# Substitutions in a minibinder against a DUF3037 protein

The target is a DUF3037 domain-containing protein from the Terrabacteria group.

Target sequence: MHSYEYAIVRFVPRVERQEFINVGVLISCKAQRLLQASYALDQARLLAFAPEADLAFVESHLQHLVAVCEGQGPIGQLDFRERFYWLSAPRSTILQLSPLHAGLCKDLSAALNHLMQRFVLMAKKD

Starting binder sequence: MSELEEFKRKMNIYSGDFLILSEALKNGEGDREKTIELMEATVKAMVKAIKKFEKSPDFKKVILQ

Folding the sequences together gives this model.
């Protein structure tokens, strides 16, 4: 079992309004020195929430987040603690993190998938 | 992945890094000297990527269209 932390990645089109929808999950495991992120953008949900949203622009920010977790770029090449600092610090940007929550898992990728299913992915209705 | 798509991918990463770092400077957050050092590294990485793409076969395709 591994101790981990996670945060929900929130899309915040207008910071001053403090409105958001969940678009991804960031997971952190100190013991493995691992950061991992996943995201999903549902076009209908995004546009219903923010009719003037630019999906490509939002996705580019999410792609950057994933790339940093993977160790890409100047911030991504920093050690675990510094990468996590830059990713988790409050910013006035269109992506913001929820508070950190703790968990235990055997497999971090499986934990990330479970959190995505619970907090981000839209349930299919038939 | 094409040389053009790889260039675009790298520039997105560097632009994202620069945005985070510039927001920190604007807000007075973190170590100022470290932040400026990372911004300089980001600009150097951008210049390197531009020069590499400029020498690529895909660059000729883009400018000749």
């Amino acid at each position: 079992m591994h101790s981990y932390e996670y945060a929900i990645v929130r899309f915040v089109p207008r910071v001053e309004r403090q409105e958001f929808i969940n678009v991804g999950v960031l997971i952190s495991c100190k013991a493995q020195r691992l950061l991992q992120a996943s995201y999903a953008l549902d076009q209908a949900r995004l546009l219903a929430f923010a009719p003037e949203a630019d999906l490509a622009f939002v996705e580019s920010h999410l792609q950057h987040l994933v790339a940093v977790c993977e160790g890409q770029g100047p911030i991504g090449q920093l050690d675990f603690r510094e990468r996590f600092y830059w990713l988790s610090a409050p910013r006035s940007t269109i992506l913001q993190l929820s508070p950190l929550h703790a968990g235990l898992c055997k497999d971090l990728s499986a934990a990330l998938n479970h959190l995505m299913q619970r907090f981000v992915l839209m349930a299919k209705k038939d | 992945m094409s040389e053009l798509e790889e260039f675009k991918r790298k520039m997105n990463i560097y632009s994202g890094d620069f945005l985070i770092l510039s927001e920190a400077l604007k807000n007075g957050e973190g170590d100022r000297e470290k932040t400026i050092e990372l911004m300089e590294a980001t600009v150097k990485a951008m210049v390197k990527a531009i020069k590499k793409f400029e020498k690529s076969p895909d660059f000729k395709k883009v400018i000749l269209q």

All structures and effects described here are unverified predictions from a model, not measurements.

Mutant 1. With R9Q, N12Y and I20Q in helix 1, the binder is likely far looser than the parent sequence (the best design so far, here the starting one). In the parent, Arg9 hydrogen-bonds to target Gln72, Asn12 to the backbone of target Ser60, and Ile20 packs against target His64, Ile75 and Trp86. The mutant has no reliable modelled pose, and no single substitution can be blamed.

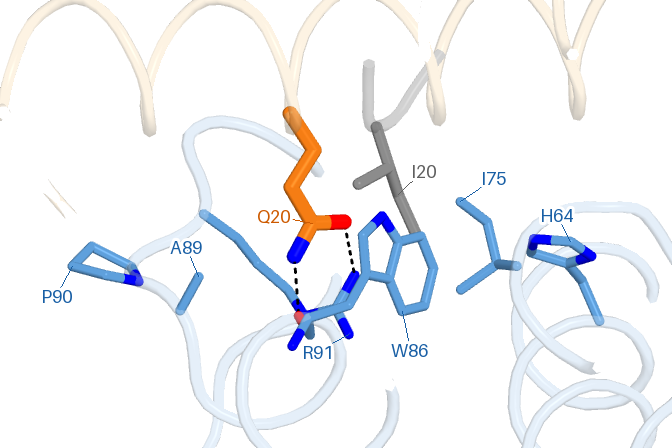
I20Q near target His64, Ile75 and Trp86, with the old side chain gray, the new one orange and target residues blue. These views use one predicted model apiece and draw its polar contacts as dashes; the description keeps to bonds found in a majority of the models.

Mutant 2. For D17E in helix 1, the prediction is a severely impaired binder. Asp17 hydrogen-bonds to target His64 and to the backbone of target Ile75, and also packs against Ile75. With glutamate, the binder cannot be placed confidently. The charge is unchanged, so the extra methylene probably pushes the carboxylate out of register with its partners.

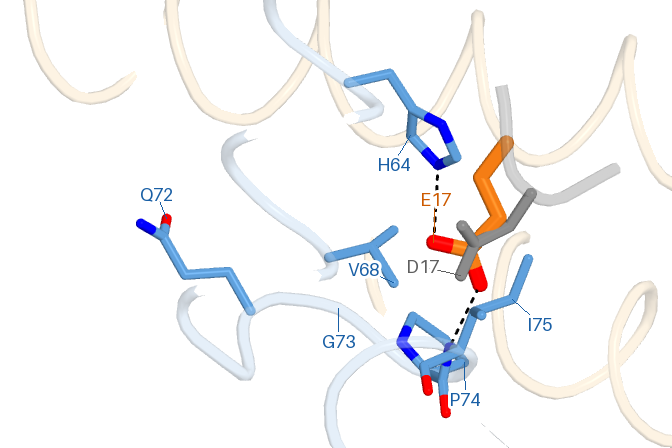
D17E with target His64, Pro74 and Ile75.

Mutant 3. Compared with the parent sequence, the binder carrying L38T shows a large predicted loss of affinity. Leu38, in helix 2, rests on target Leu78 and Trp86, whereas threonine only grazes target Pro74. Binder Thr35 also loses its contact with Trp86. The shorter, more polar side chain seems unable to fill this hydrophobic site.

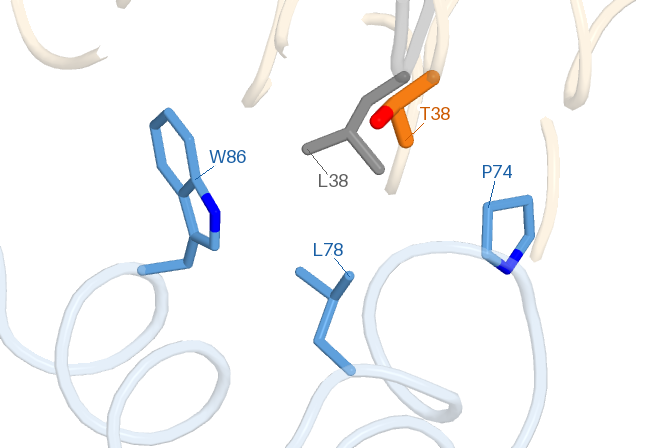
L38T with target Pro74, Leu78 and Trp86.

Mutant 4. A24E, in helix 1, likely makes the binder much looser. Ala24 packs against target Trp86, and glutamate keeps that contact while adding a hydrogen bond to target Tyr85. The cost of fitting a larger, charged group beside the indole ring may outweigh the new bond.

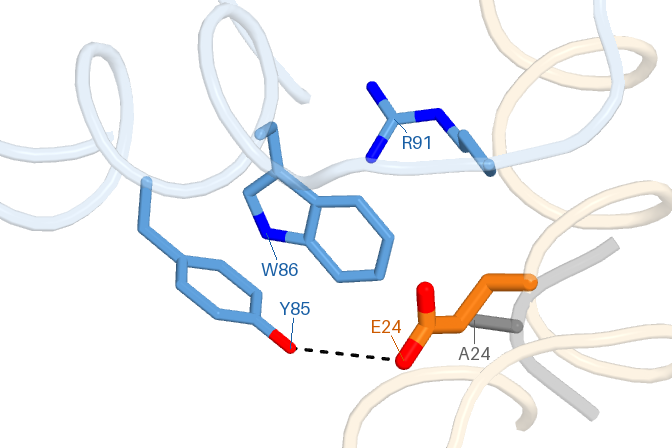
A24E with target Tyr85 and Trp86.

Mutant 5. The L19M variant is predicted to be a roughly equivalent binder, and the parent stays. Leucine and methionine at this helix 1 position both just brush target His61, so the interface probably depends little on either. Binder Thr35 loses its packing on target Trp86 without evident cost.

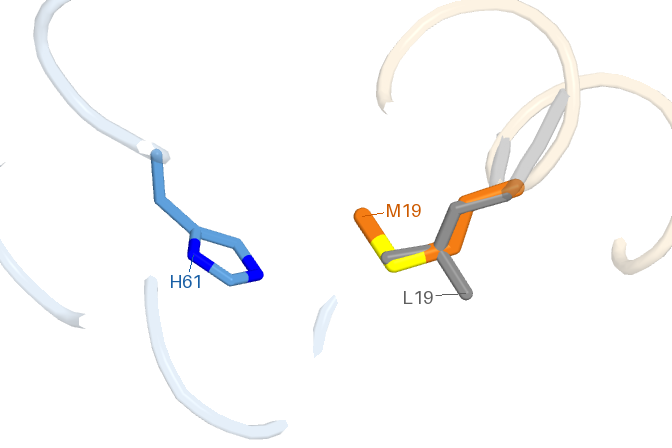
L19M beside target His61.

Mutant 6. The binder carrying Y14M, L19F and A24I, all in helix 1, shows a large computed drop in affinity. Met14 lies on target Pro74 as tyrosine does, Phe19 now packs on target His61 and Thr93, and Ile24 reaches target Ala89 as well as Trp86. Despite further new contacts, binder Asn12 lets go of target Ser60, and binder Ile20 of Trp86. Added bulk may shift the helix, but the three effects cannot be separated.

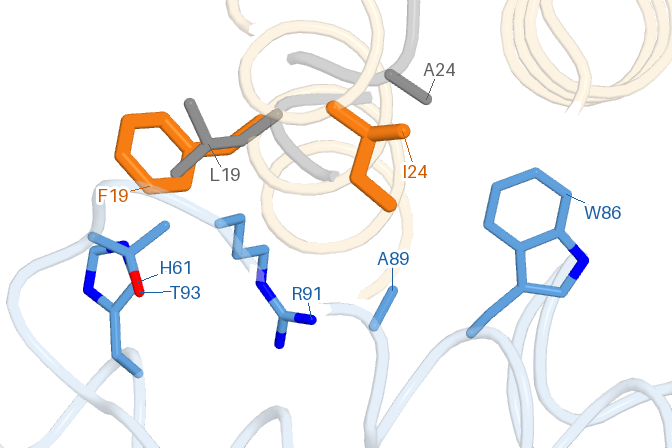
A24I and L19F with target His61, Trp86, Ala89 and Thr93.

Mutant 7. With L21I in helix 1, binding is likely on par with the parent sequence, which is retained. Both isomers pack against target Ile75 and Trp86, suggesting that this hydrophobic patch accepts either shape. Elsewhere, binder Leu38 gains contact with target Pro74, while binder Ile13 loses its backbone hydrogen bond to target His64 and binder Thr35 leaves Trp86.

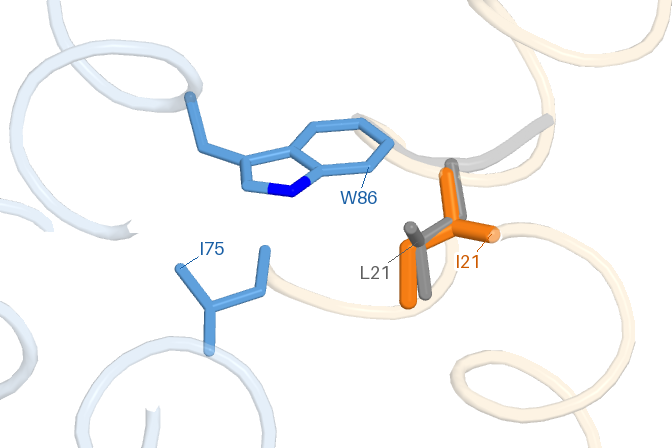
L21I with target Ile75 and Trp86.

Mutant 8. For I20E, the computed verdict is a badly impaired binder. Ile20 sits against target His64, Ile75 and Trp86, and the glutamate variant yields no dependable pose. Burying a carboxylate among these largely nonpolar surfaces would strip it of water, a plausible reason for the loss.

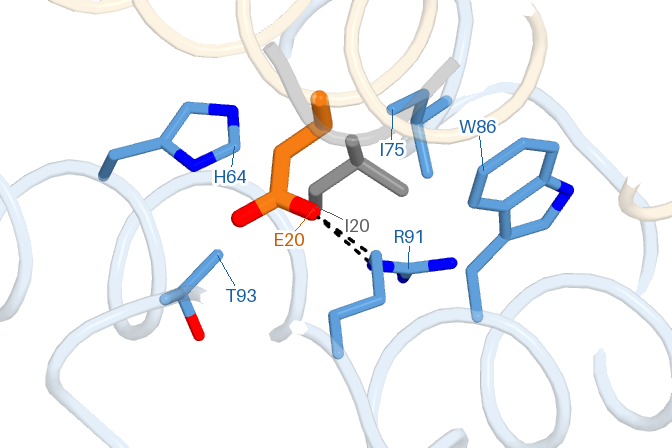
I20E with target His64, Ile75 and Trp86.

Mutant 9. Relative to the parent sequence, A24V brings a predicted loss of affinity, though a smaller one than A24E. Valine packs on target Trp86 as alanine does, and binder Glu23 gains packing on target Arg91, so the contacts do not explain the decline. Together with the glutamate result, it suggests little room at position 24.

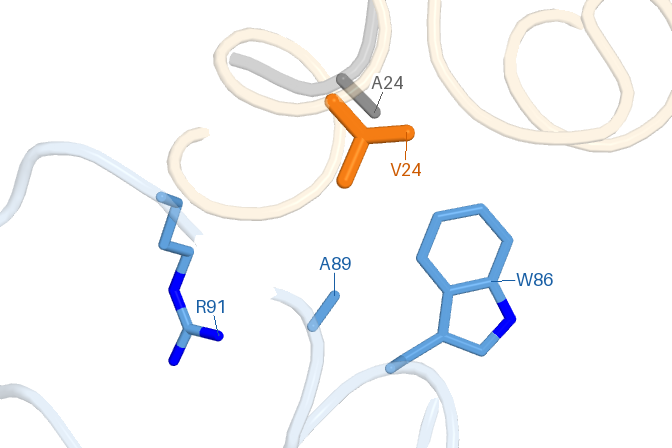
A24V with target Trp86, Ala89 and Arg91.

Mutant 10. N12G, Y14I and I20H together likely leave the binder far looser. They remove the side chains that meet target Ser60, Pro74 and the patch around Ile75, respectively, and no trustworthy pose emerges. A polar residue at position 20 again accompanies a large decline, although the other two substitutions may contribute.

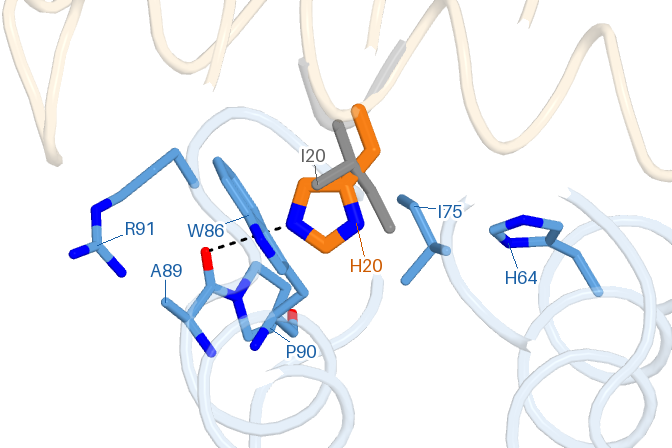
I20H with target His64, Ile75 and Trp86.

Mutant 11. T42A, in helix 2, is predicted to give an improved binder and becomes the parent sequence. Both threonine and alanine make only glancing contact with target Pro74, but binder Ala41 now packs on that proline and binder Tyr14 on target Gly73. The smaller, helix-favoring alanine may let the binder settle closer to this target loop.

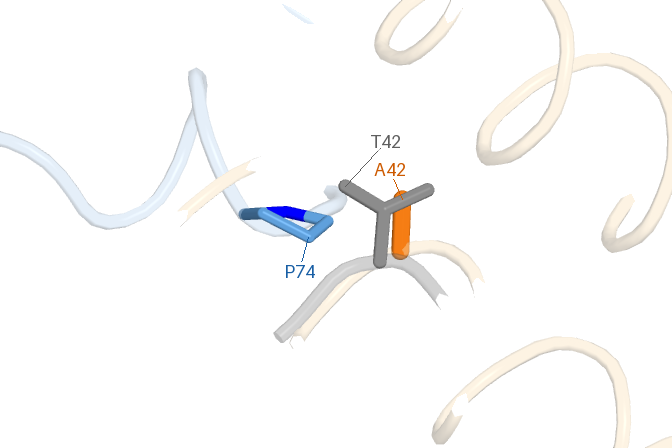
T42A beside target Pro74.

Mutant 12. Against the new parent, the binder carrying L38Y shows a steep predicted fall in affinity. Leu38 here packs on target Pro74, Leu78 and Trp86. Tyrosine keeps the last two, loses Pro74, and both packs against and hydrogen-bonds to target Glu82. The large, rigid ring probably fits this site less well than leucine, despite the added bond.

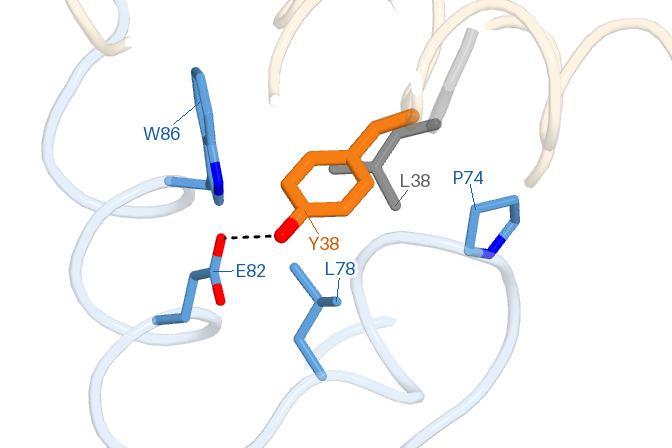
L38Y with target Pro74, Leu78, Glu82 and Trp86.

Mutant 13. With L38E, the binder is likely much looser than the parent sequence. Leucine's packing on target Pro74, Leu78 and Trp86 gives way to an uncertain pose. A charge presumably suits this nonpolar surface poorly, and the three replacements together point to a need for both leucine's size and its hydrophobicity.

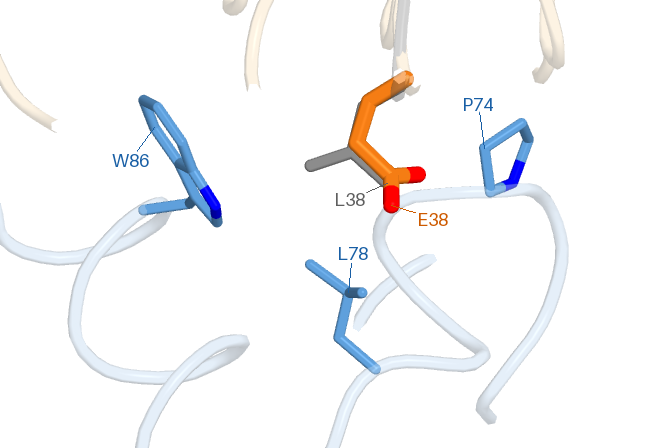
L38E with target Pro74, Leu78 and Trp86.

Mutant 14. E29R, in the loop between the binder's helices, yields a binder predicted to be about equivalent and is not adopted. Glu29 forms a salt bridge with target Arg91 in the starting design, but in the current parent it only skims target Tyr85 and Pro90. Arginine packs on Pro90. The charge reversal may be tolerated because that bridge is already absent.

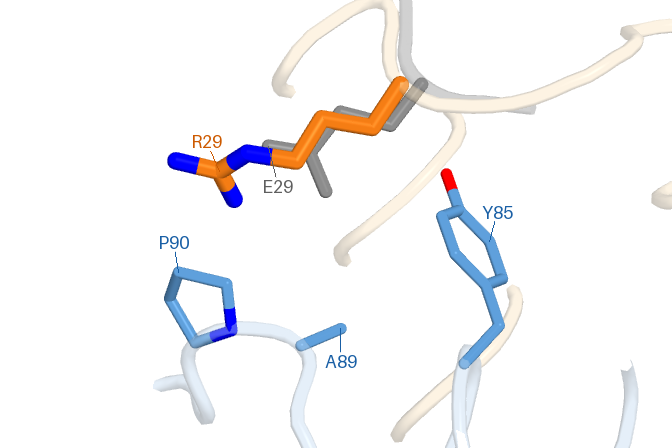
E29R with target Tyr85, Ala89 and Pro90.

Mutant 15. The binder carrying K34H in helix 2 shows essentially no change in predicted affinity, so the parent stands. Lys34 forms a salt bridge with target Glu82, while histidine hydrogen-bonds to the same residue and packs against it. The two arrangements appear to be a fair trade.

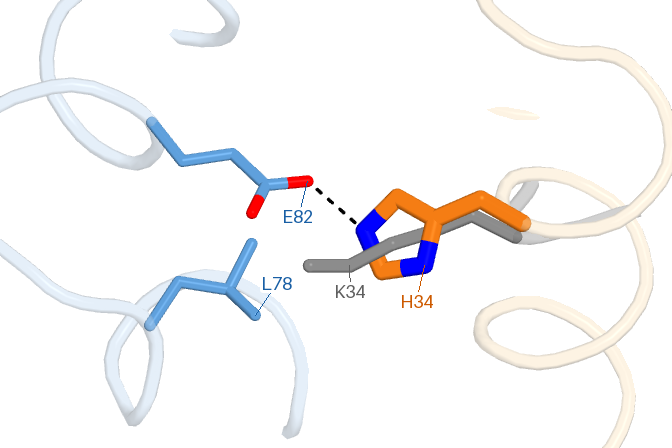
K34H with target Leu78 and Glu82.

Mutant 16. With A24G, E29R and K34H combined, the binder is likely tighter than the parent sequence, and all three are kept. Gly24 has little of alanine's contact with target Trp86, while Arg29 now packs on that ring as well as target Pro90. His34 again engages target Glu82. Binder Glu23 gains a hydrogen bond to the backbone of target Ser92, and binder Leu38 loses contact with Trp86. Removing the methyl group may make room for the arginine, but A24G is never tested alone, so the gain belongs to the combination.

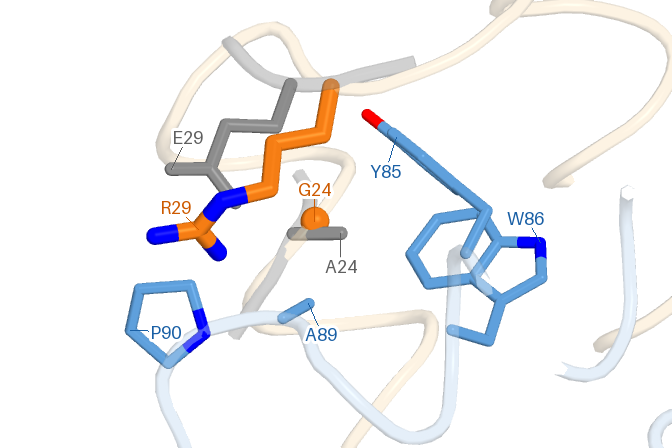
E29R and A24G with target Tyr85, Trp86, Ala89 and Pro90.

The best design overall is mutant 16, which carries A24G, E29R, K34H and T42A. It has a confidently modelled interface and is predicted to bind better than the starting design.

Final binder sequence: MSELEEFKRKMNIYSGDFLILSEGLKNGRGDREHTIELMEAAVKAMVKAIKKFEKSPDFKKVILQ

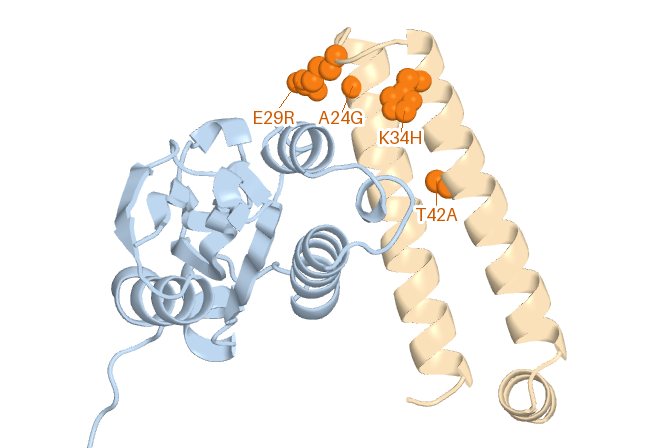
The final complex, with the target pale blue, the binder pale orange and the side chains that differ from the start as orange spheres.

Against this target, the predictions favor hydrophobic side chains over its Ile75, Leu78 and Trp86: isoleucine at binder position 20, leucine or isoleucine at 21, and leucine at 38. Beside them, position 17 favors the short reach of aspartate for bonding to target His64 and the Ile75 backbone. Binder Arg9, Asn12, Ile13 and Tyr14 extend the interface to target Ser60, Ala67 and the Gln72 to Pro74 loop, though none is varied alone.

Small residues are favored at binder positions 42 (alanine) and 24 (alanine, or glycine together with Arg29 and His34). Position 34 accepts lysine or histidine opposite target Glu82. The predictions argue against lengthening Asp17, placing charge at 20 or 38, replacing Leu38 with a small polar or bulky aromatic residue, and enlarging position 24, even where a replacement adds a hydrogen bond.